# Shaping a minibinder against ribosomal protein uL18

The binder covers a surface of uL18, a protein of the large ribosomal subunit, made up of an N-terminal helix, the face of a β-sheet and the neighbouring loops. An 86-residue minibinder, it meets this surface with three strands, a loop and a helix. All structures and changes in affinity described here are computed predictions, not measurements.

Target sequence: MKPSPKKLYLQSRKRYFKGITGTSAKLRLSVFRSHKHIYAQLIDDEKAQTLAAASSLNQELRTKRINGLVPKEVAFCVGKNLGRVGANLGIKHAVFDRGNKPYHGRIQRLAEGAREAGLTF

Starting binder: GKRIYRVNFVPMIYEDEDGKERLEFFFNIGPKGRRLITIPIVVDEDNLEEIEEVLKEIGGEKLLEVFREFLKDPGKTKSVEVTIDE

In silico complex, binder last:
Amino acid sequence: MKPSPKKLYLQSRKRYFKGITGTSAKLRLSVFRSHKHIYAQLIDDEKAQTLAAASSLNQELRTKRINGLVPKEVAFCVGKNLGRVGANLGIKHAVFDRGNKPYHGRIQRLAEGAREAGLTF
Amino acid sequence: GKRIYRVNFVPMIYEDEDGKERLEFFFNIGPKGRRLITIPIVVDEDNLEEIEEVLKEIGGEKLLEVFREFLKDPGKTKSVEVTIDE
């Protein structure tokens, strides 16, 4: 069962002021992983603004998942998609924000995809 | 004390297995210059009232009104600044 929006917000607020902060020169690549999906954003924390986003909700990636692409490779594609959107906006430099999750599995694959698409971090 | 926070409602629209259009969005909130809180939220009939209650608790009627505007045109990011007690 998905946690309620209130519970999710309160848990996130309790922890979130600790951690990596991005800048306009080095955007924060923020990753959120749920059981079924993985999401990523490029965030300018100086302006409090999201500049790009990608997720496994994307129709192409949902189709690939149904056709047998494993979750880690879906995560790689999400990273590539984010990197392509970033490149189209002239974004090259980021800081990778894994939150409190280990750099492993889907998180690591997403980062590798973003790097393949041209993001440096 | 009181501080100005910026909120972004960033949409993710997709079709479910039945071809029905669905909405998720990032709720991104925080003051400028500090790490934003980023939360993906699924909108459905069962949780809409809870989402609105939480938003009203966070940023009052102003935040709730912007969320309702976002729901009317969810293909577009909406942003608003609200004052929050820290």

Each mutant is built on and compared with the current lead, initially the starting binder. Target residues are identified as such; all others belong to the binder.

## 1. R6L, N8R, G33D

With R6L, N8R and G33D, predicted affinity is much lower. The original residues, two on the first strand and one in the loop, hydrogen-bond to the target backbone at D45, K47, A48 and T50. Disrupting these bonds may be responsible, but the mutant cannot be placed reliably on the target.

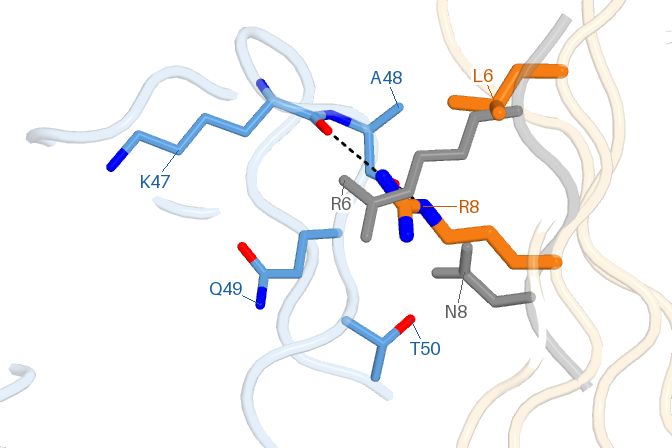
N8R and R6L, with old side chains in gray and new ones in orange, beside target K47, A48 and T50 in blue. These views use one predicted model apiece and draw its polar contacts as dashes; the text follows the consensus of the predictions, so the two can differ.

## 2. P31F, K32N, R35Y

The loop mutant P31F, K32N, R35Y is expected to be a much weaker binder. In the current lead, R35 forms a salt bridge with target D97 and bonds to the backbone of target K18 and I20. Tyrosine cannot supply that charge, a plausible cause, although the new binding geometry is uncertain.

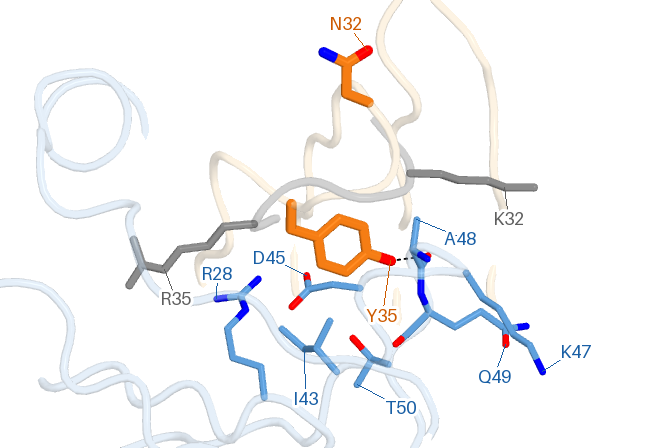
R35Y and K32N near target R28, D45 and K47.

## 3. E24V, T38S, P40L

Together, E24V, T38S and P40L are expected to enhance affinity, and this mutant becomes the current lead. On the second strand, V24 gives up a hydrogen bond to target Y39 but stays against target L57. On the third, S38 gains a hydrogen bond to target Q41, and L40 reaches target Y39 as well as F32. This aromatic patch may prefer a nonpolar covering.

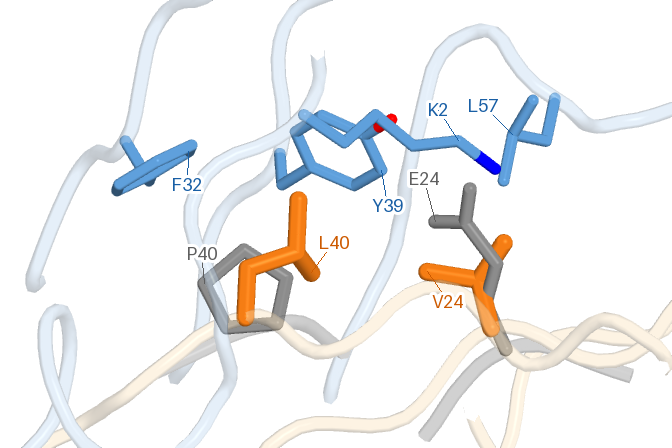
E24V and P40L with target F32, Y39 and L57.

## 4. L36Y, D44Q, E50Q

Predicted affinity is far lower after L36Y, D44Q and E50Q. In the loop, Y36 adds hydrogen bonds to target T50. However, Q44 loses a salt bridge with target K2, and Q50, in the helix, leaves target S4 and P5. These losses, or the bulk of the ring, may outweigh the new bonds.

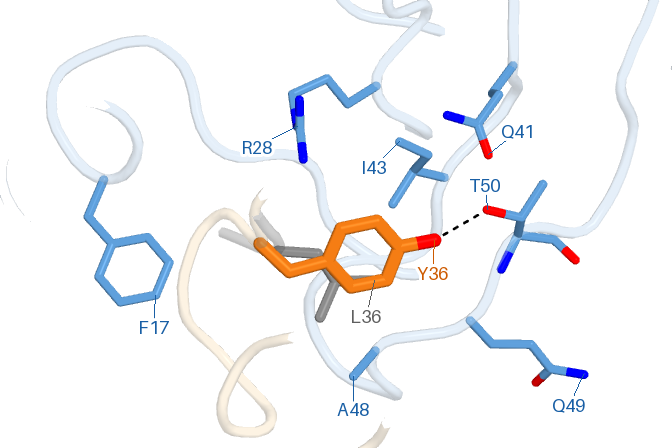
L36Y among target I43, A48, Q49 and T50.

## 5. G33K, L36H, I37W

Combining G33K, L36H and I37W is expected to reduce affinity sharply. K33 gains backbone hydrogen bonds and W37, on the third strand, touches more of the target helix, while H36 loses contact with target I43. That hydrophobic contact may matter, but the contacts alone do not explain so large a drop.

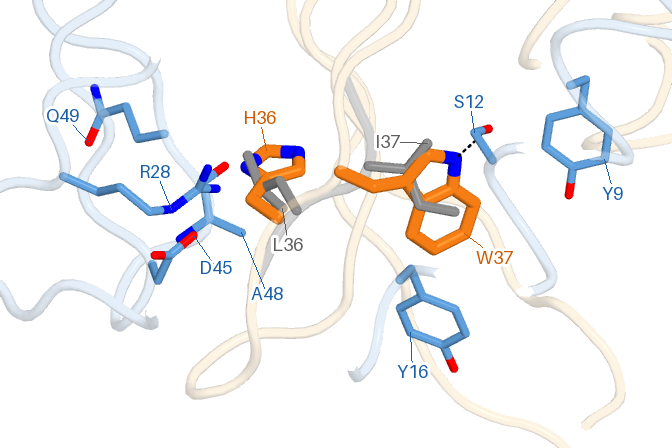
L36H and I37W beside target Y9, S12, Y16 and A48.

## 6. N28D, L36M, V42E

The mutant carrying N28D, L36M and V42E is expected to be a stronger binder and takes over as the current lead. D28, on the second strand, keeps the hydrogen bonds to target Q41 and T50, M36 still rests on target I43 and A48, and E42 only grazes target K2. With so little change in contacts, one possibility is that added negative charge suits this basic target.

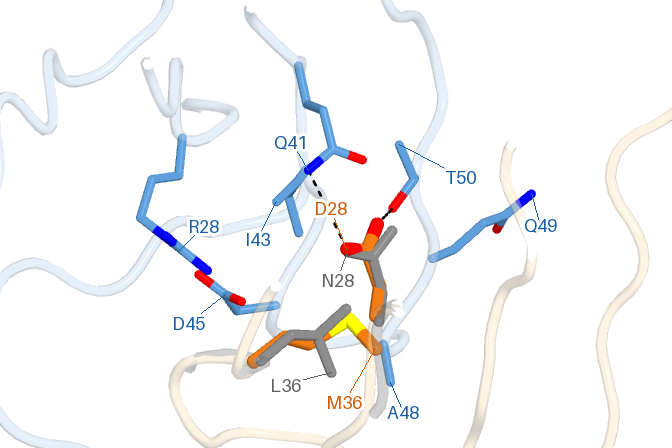
L36M and N28D with target Q41, I43, A48 and T50.

## 7. G33N, M36H, E42R

G33N, M36H and E42R give a much lower predicted affinity. N33 preserves its backbone bonds, but H36 loses the one to target R28, and R42 brings a positive charge close to target K2. A loosened loop and charge repulsion could both contribute.

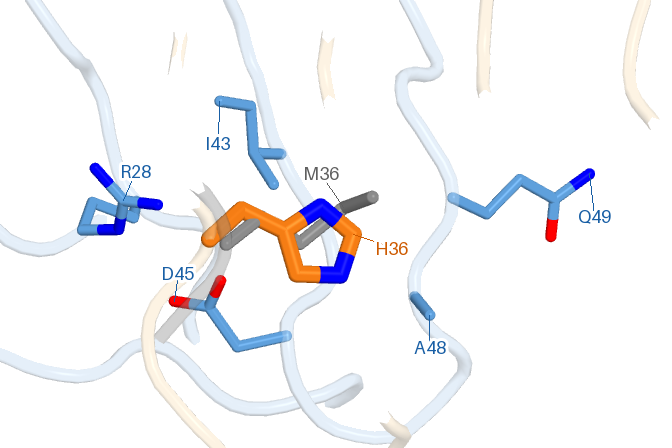
M36H near target R28, I43, D45 and A48.

## 8. D28I, R34E, S38G

The edits D28I, R34E and S38G are expected to reduce affinity greatly. Isoleucine cannot reproduce the hydrogen bonds from D28 to target Q41 and T50, and glycine removes the bond from S38 to the same glutamine. Position 34 makes little contact either way, so the loss of this polar network is the likelier cause.

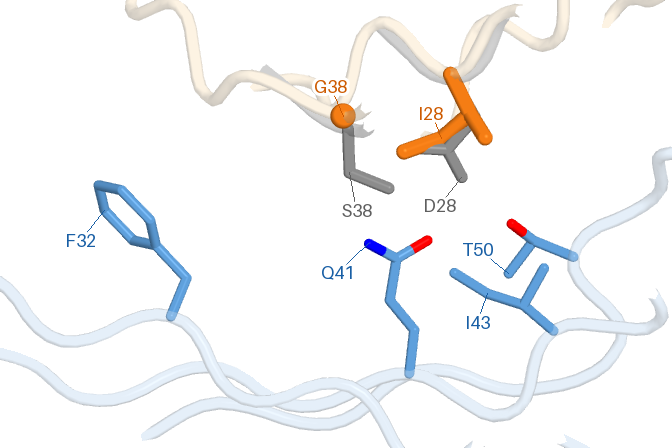
D28I and S38G facing target F32, Q41 and T50.

## 9. M12F, R35K, S79T

Predicted affinity is essentially unchanged by M12F, R35K and S79T, so the current lead is retained. On the first strand, F12 trades target L57 for target A53, A54 and S55. K35 keeps the salt bridge to target D97 but loses the bond to the backbone of target I20, and T79 makes no lasting contact. The edits may each be neutral, or may cancel.

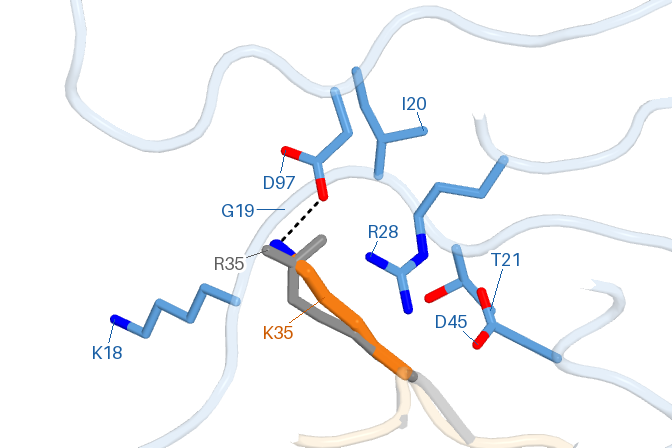
R35K beside target G19, I20, R28 and D97.

## 10. Y14H, F26V, R35V

With Y14H, F26V and R35V, the design is expected to be a far weaker binder. No dependable complex emerges. In the current lead, Y14 lies against target L57 and R62, and F26 covers target F32, Y39 and Q41. Shrinking both while removing the charge at position 35 probably undermines several anchors at once.

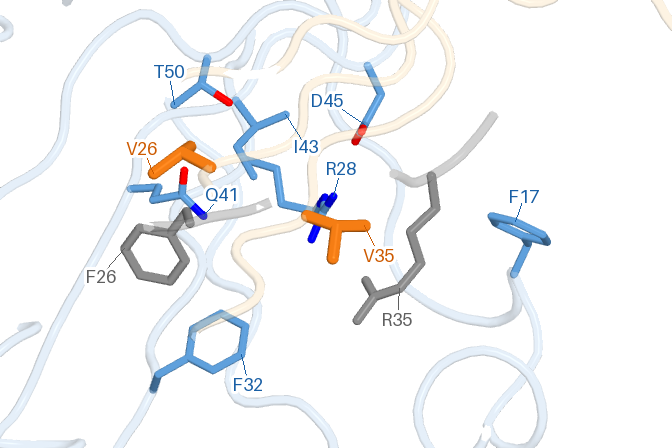
R35V and F26V, overlaid on the current lead's pose, near target R28, F32 and Q41.

## 11. E50Q, I51E, I58A

The helix edits E50Q, I51E and I58A leave predicted affinity much lower. The original residues meet target S4, P5 and Y9. Making one isoleucine charged and truncating the other plausibly spoils the packing between helices, though the mutant's placement is too uncertain to show it.

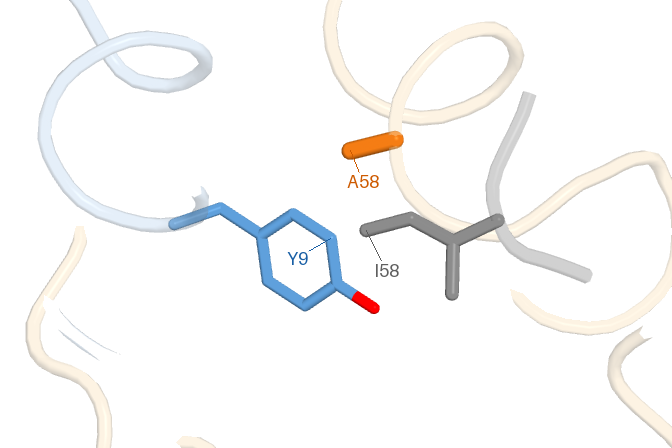
I58A, superimposed on the current lead's pose, opposite target Y9.

## 12. D28T, K32W, S38I

D28T, K32W and S38I are expected to reduce affinity substantially. W32 still touches target K47 and I38 gains contact with target I43, but neither T28 nor I38 hydrogen-bonds to target Q41. Extra nonpolar contact appears to be a poor substitute for the network also lost in mutant 8.

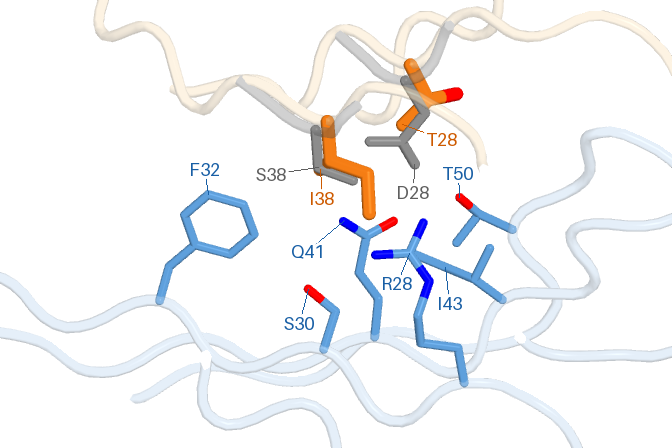
S38I and D28T with target F32, Q41, I43 and T50.

## 13. R6I, D16V, R35W

The R6I, D16V, R35W mutant is expected to be a much weaker binder. Its position on the target is unresolved. D16 is peripheral in the current lead, so the more likely costs are the bond from R6 to the backbone of target A48 and the salt bridge from R35 to target D97.

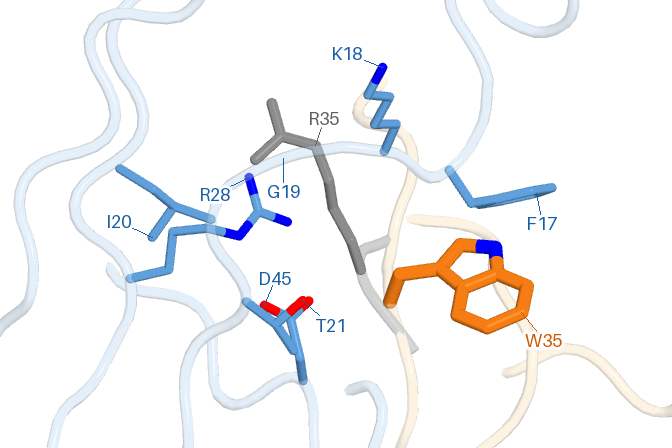
R35W, laid onto the current lead's pose, near target G19, I20 and R28.

## 14. D16W, F26L, I39Q

For D16W, F26L and I39Q, predicted affinity is far lower. W16 finds no stable partner, L26 loses target F32 and Y39, and Q39 gives up target Y9 and S12 while bonding to the backbone of target L8. Reduced packing against the target's aromatic rings may account for the decline.

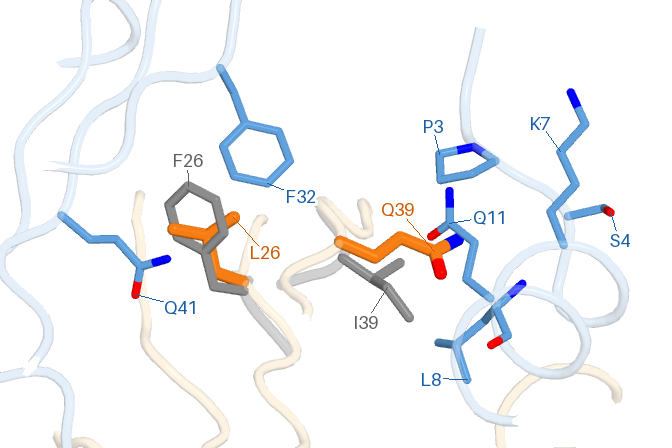
I39Q and F26L beside target L8, F32 and Q41.

## 15. G33D, M36R, E50D

Introducing G33D, M36R and E50D is expected to reduce affinity markedly. D33 loses the backbone bonds to target D45 and E46, R36 no longer touches target I43, and the shorter D50 drops its contacts with target S4 and P5. Both the loop and the helix seem less well seated.

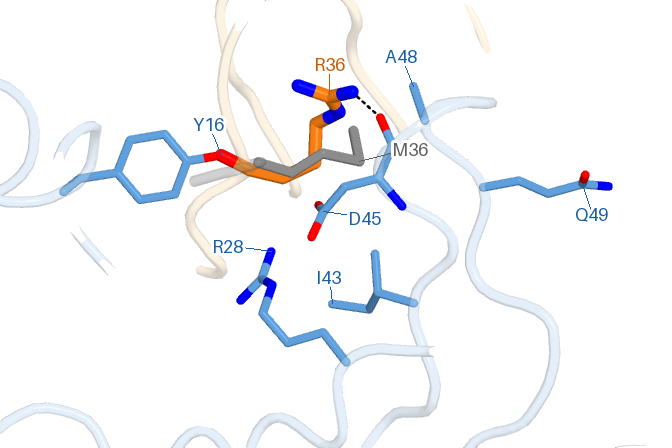
M36R among target R28, I43, D45 and A48.

## 16. M12F, E21R, V54S

With M12F, E21R and V54S, predicted affinity is higher, and all three edits pass into the current lead. F12 again spans target Y39, A53, A54 and S55. In the helix, S54 adds contact with target P5 and a hydrogen bond to the backbone of target K6, while R21 has no steady partner. Either interface edit could help, although F12 brings no net gain in mutant 9.

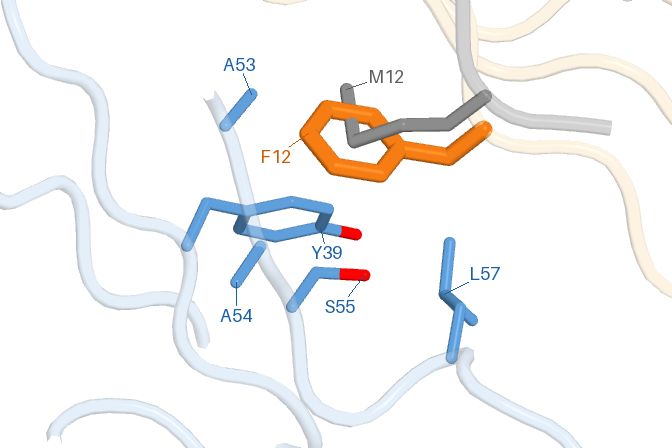
M12F with target Y39, A53, A54 and S55.

## 17. V24E, S54V, E86D

The mutant with V24E, S54V and E86D is expected to be a far weaker binder. It yields no trustworthy arrangement on the target. E86 only brushes target Y16, whereas the two reversions put a charge where V24 meets target Y39 and L57 and remove the S54 hydroxyl. Both restored residues are accommodated in the starting binder, so their effect may depend on context.

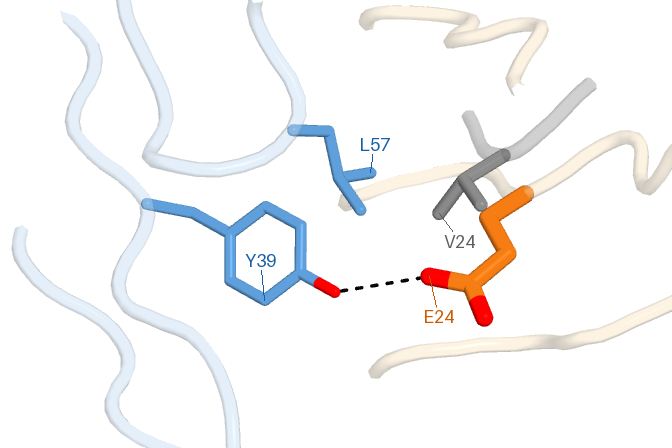
V24E beside target Y39 and L57.

## 18. F12M, L40P, E42V

F12M, L40P and E42V are expected to reduce affinity steeply. M12 loses target A53 and A54, and R6, N8 and Y14 each shed a contact, suggesting that the first strand loosens. P40 still touches target F32 and Y39, and position 42 remains out of steady contact, so their share is unclear.

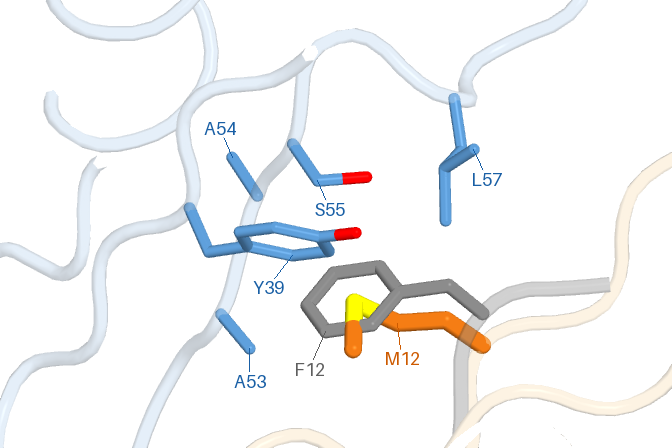
F12M near target Y39, A53, A54 and S55.

## What uL18 wants from a binder

The best design overall is mutant 16, whose predicted affinity is far higher than the starting binder's and whose interface is modelled with confidence. It carries M12F, E21R, E24V, N28D, L36M, T38S, P40L, V42E and V54S.

Final binder: GKRIYRVNFVPFIYEDEDGKRRLVFFFDIGPKGRRMISILIEVDEDNLEEIEESLKEIGGEKLLEVFREFLKDPGKTKSVEVTIDE

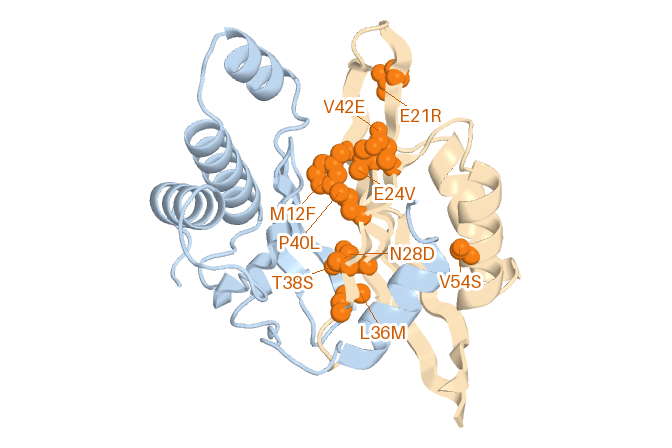
The final complex, with the target in pale blue, the binder in pale orange and side chains that differ from the start as orange spheres.

Because every mutant combines three edits, preferences at single positions are inferences. Over the target sheet, the predictions favor aromatic F12 and F26 with aliphatic V24 and L40, together covering target F32, Y39 and L57. Beside this patch they favor small hydrogen-bonding side chains, D28 and S38, around target Q41, with R6 and N8 bonding to the nearby target backbone.

In the loop, the predictions favor glycine at 33, a positive charge at 35 for target D97, and methionine or leucine at 36 against target I43 and A48. Along the target's N-terminal helix, they favor isoleucines at 37, 39 and 58, supported by E50 and S54.

The changes to avoid, on this computed evidence, are uncharged residues at 35, rings or charges at 36, smaller side chains at 26, and replacements that break the hydrogen bonds at 28 and 38. Additional contacts do not by themselves raise predicted affinity, particularly when established ones are given up in exchange.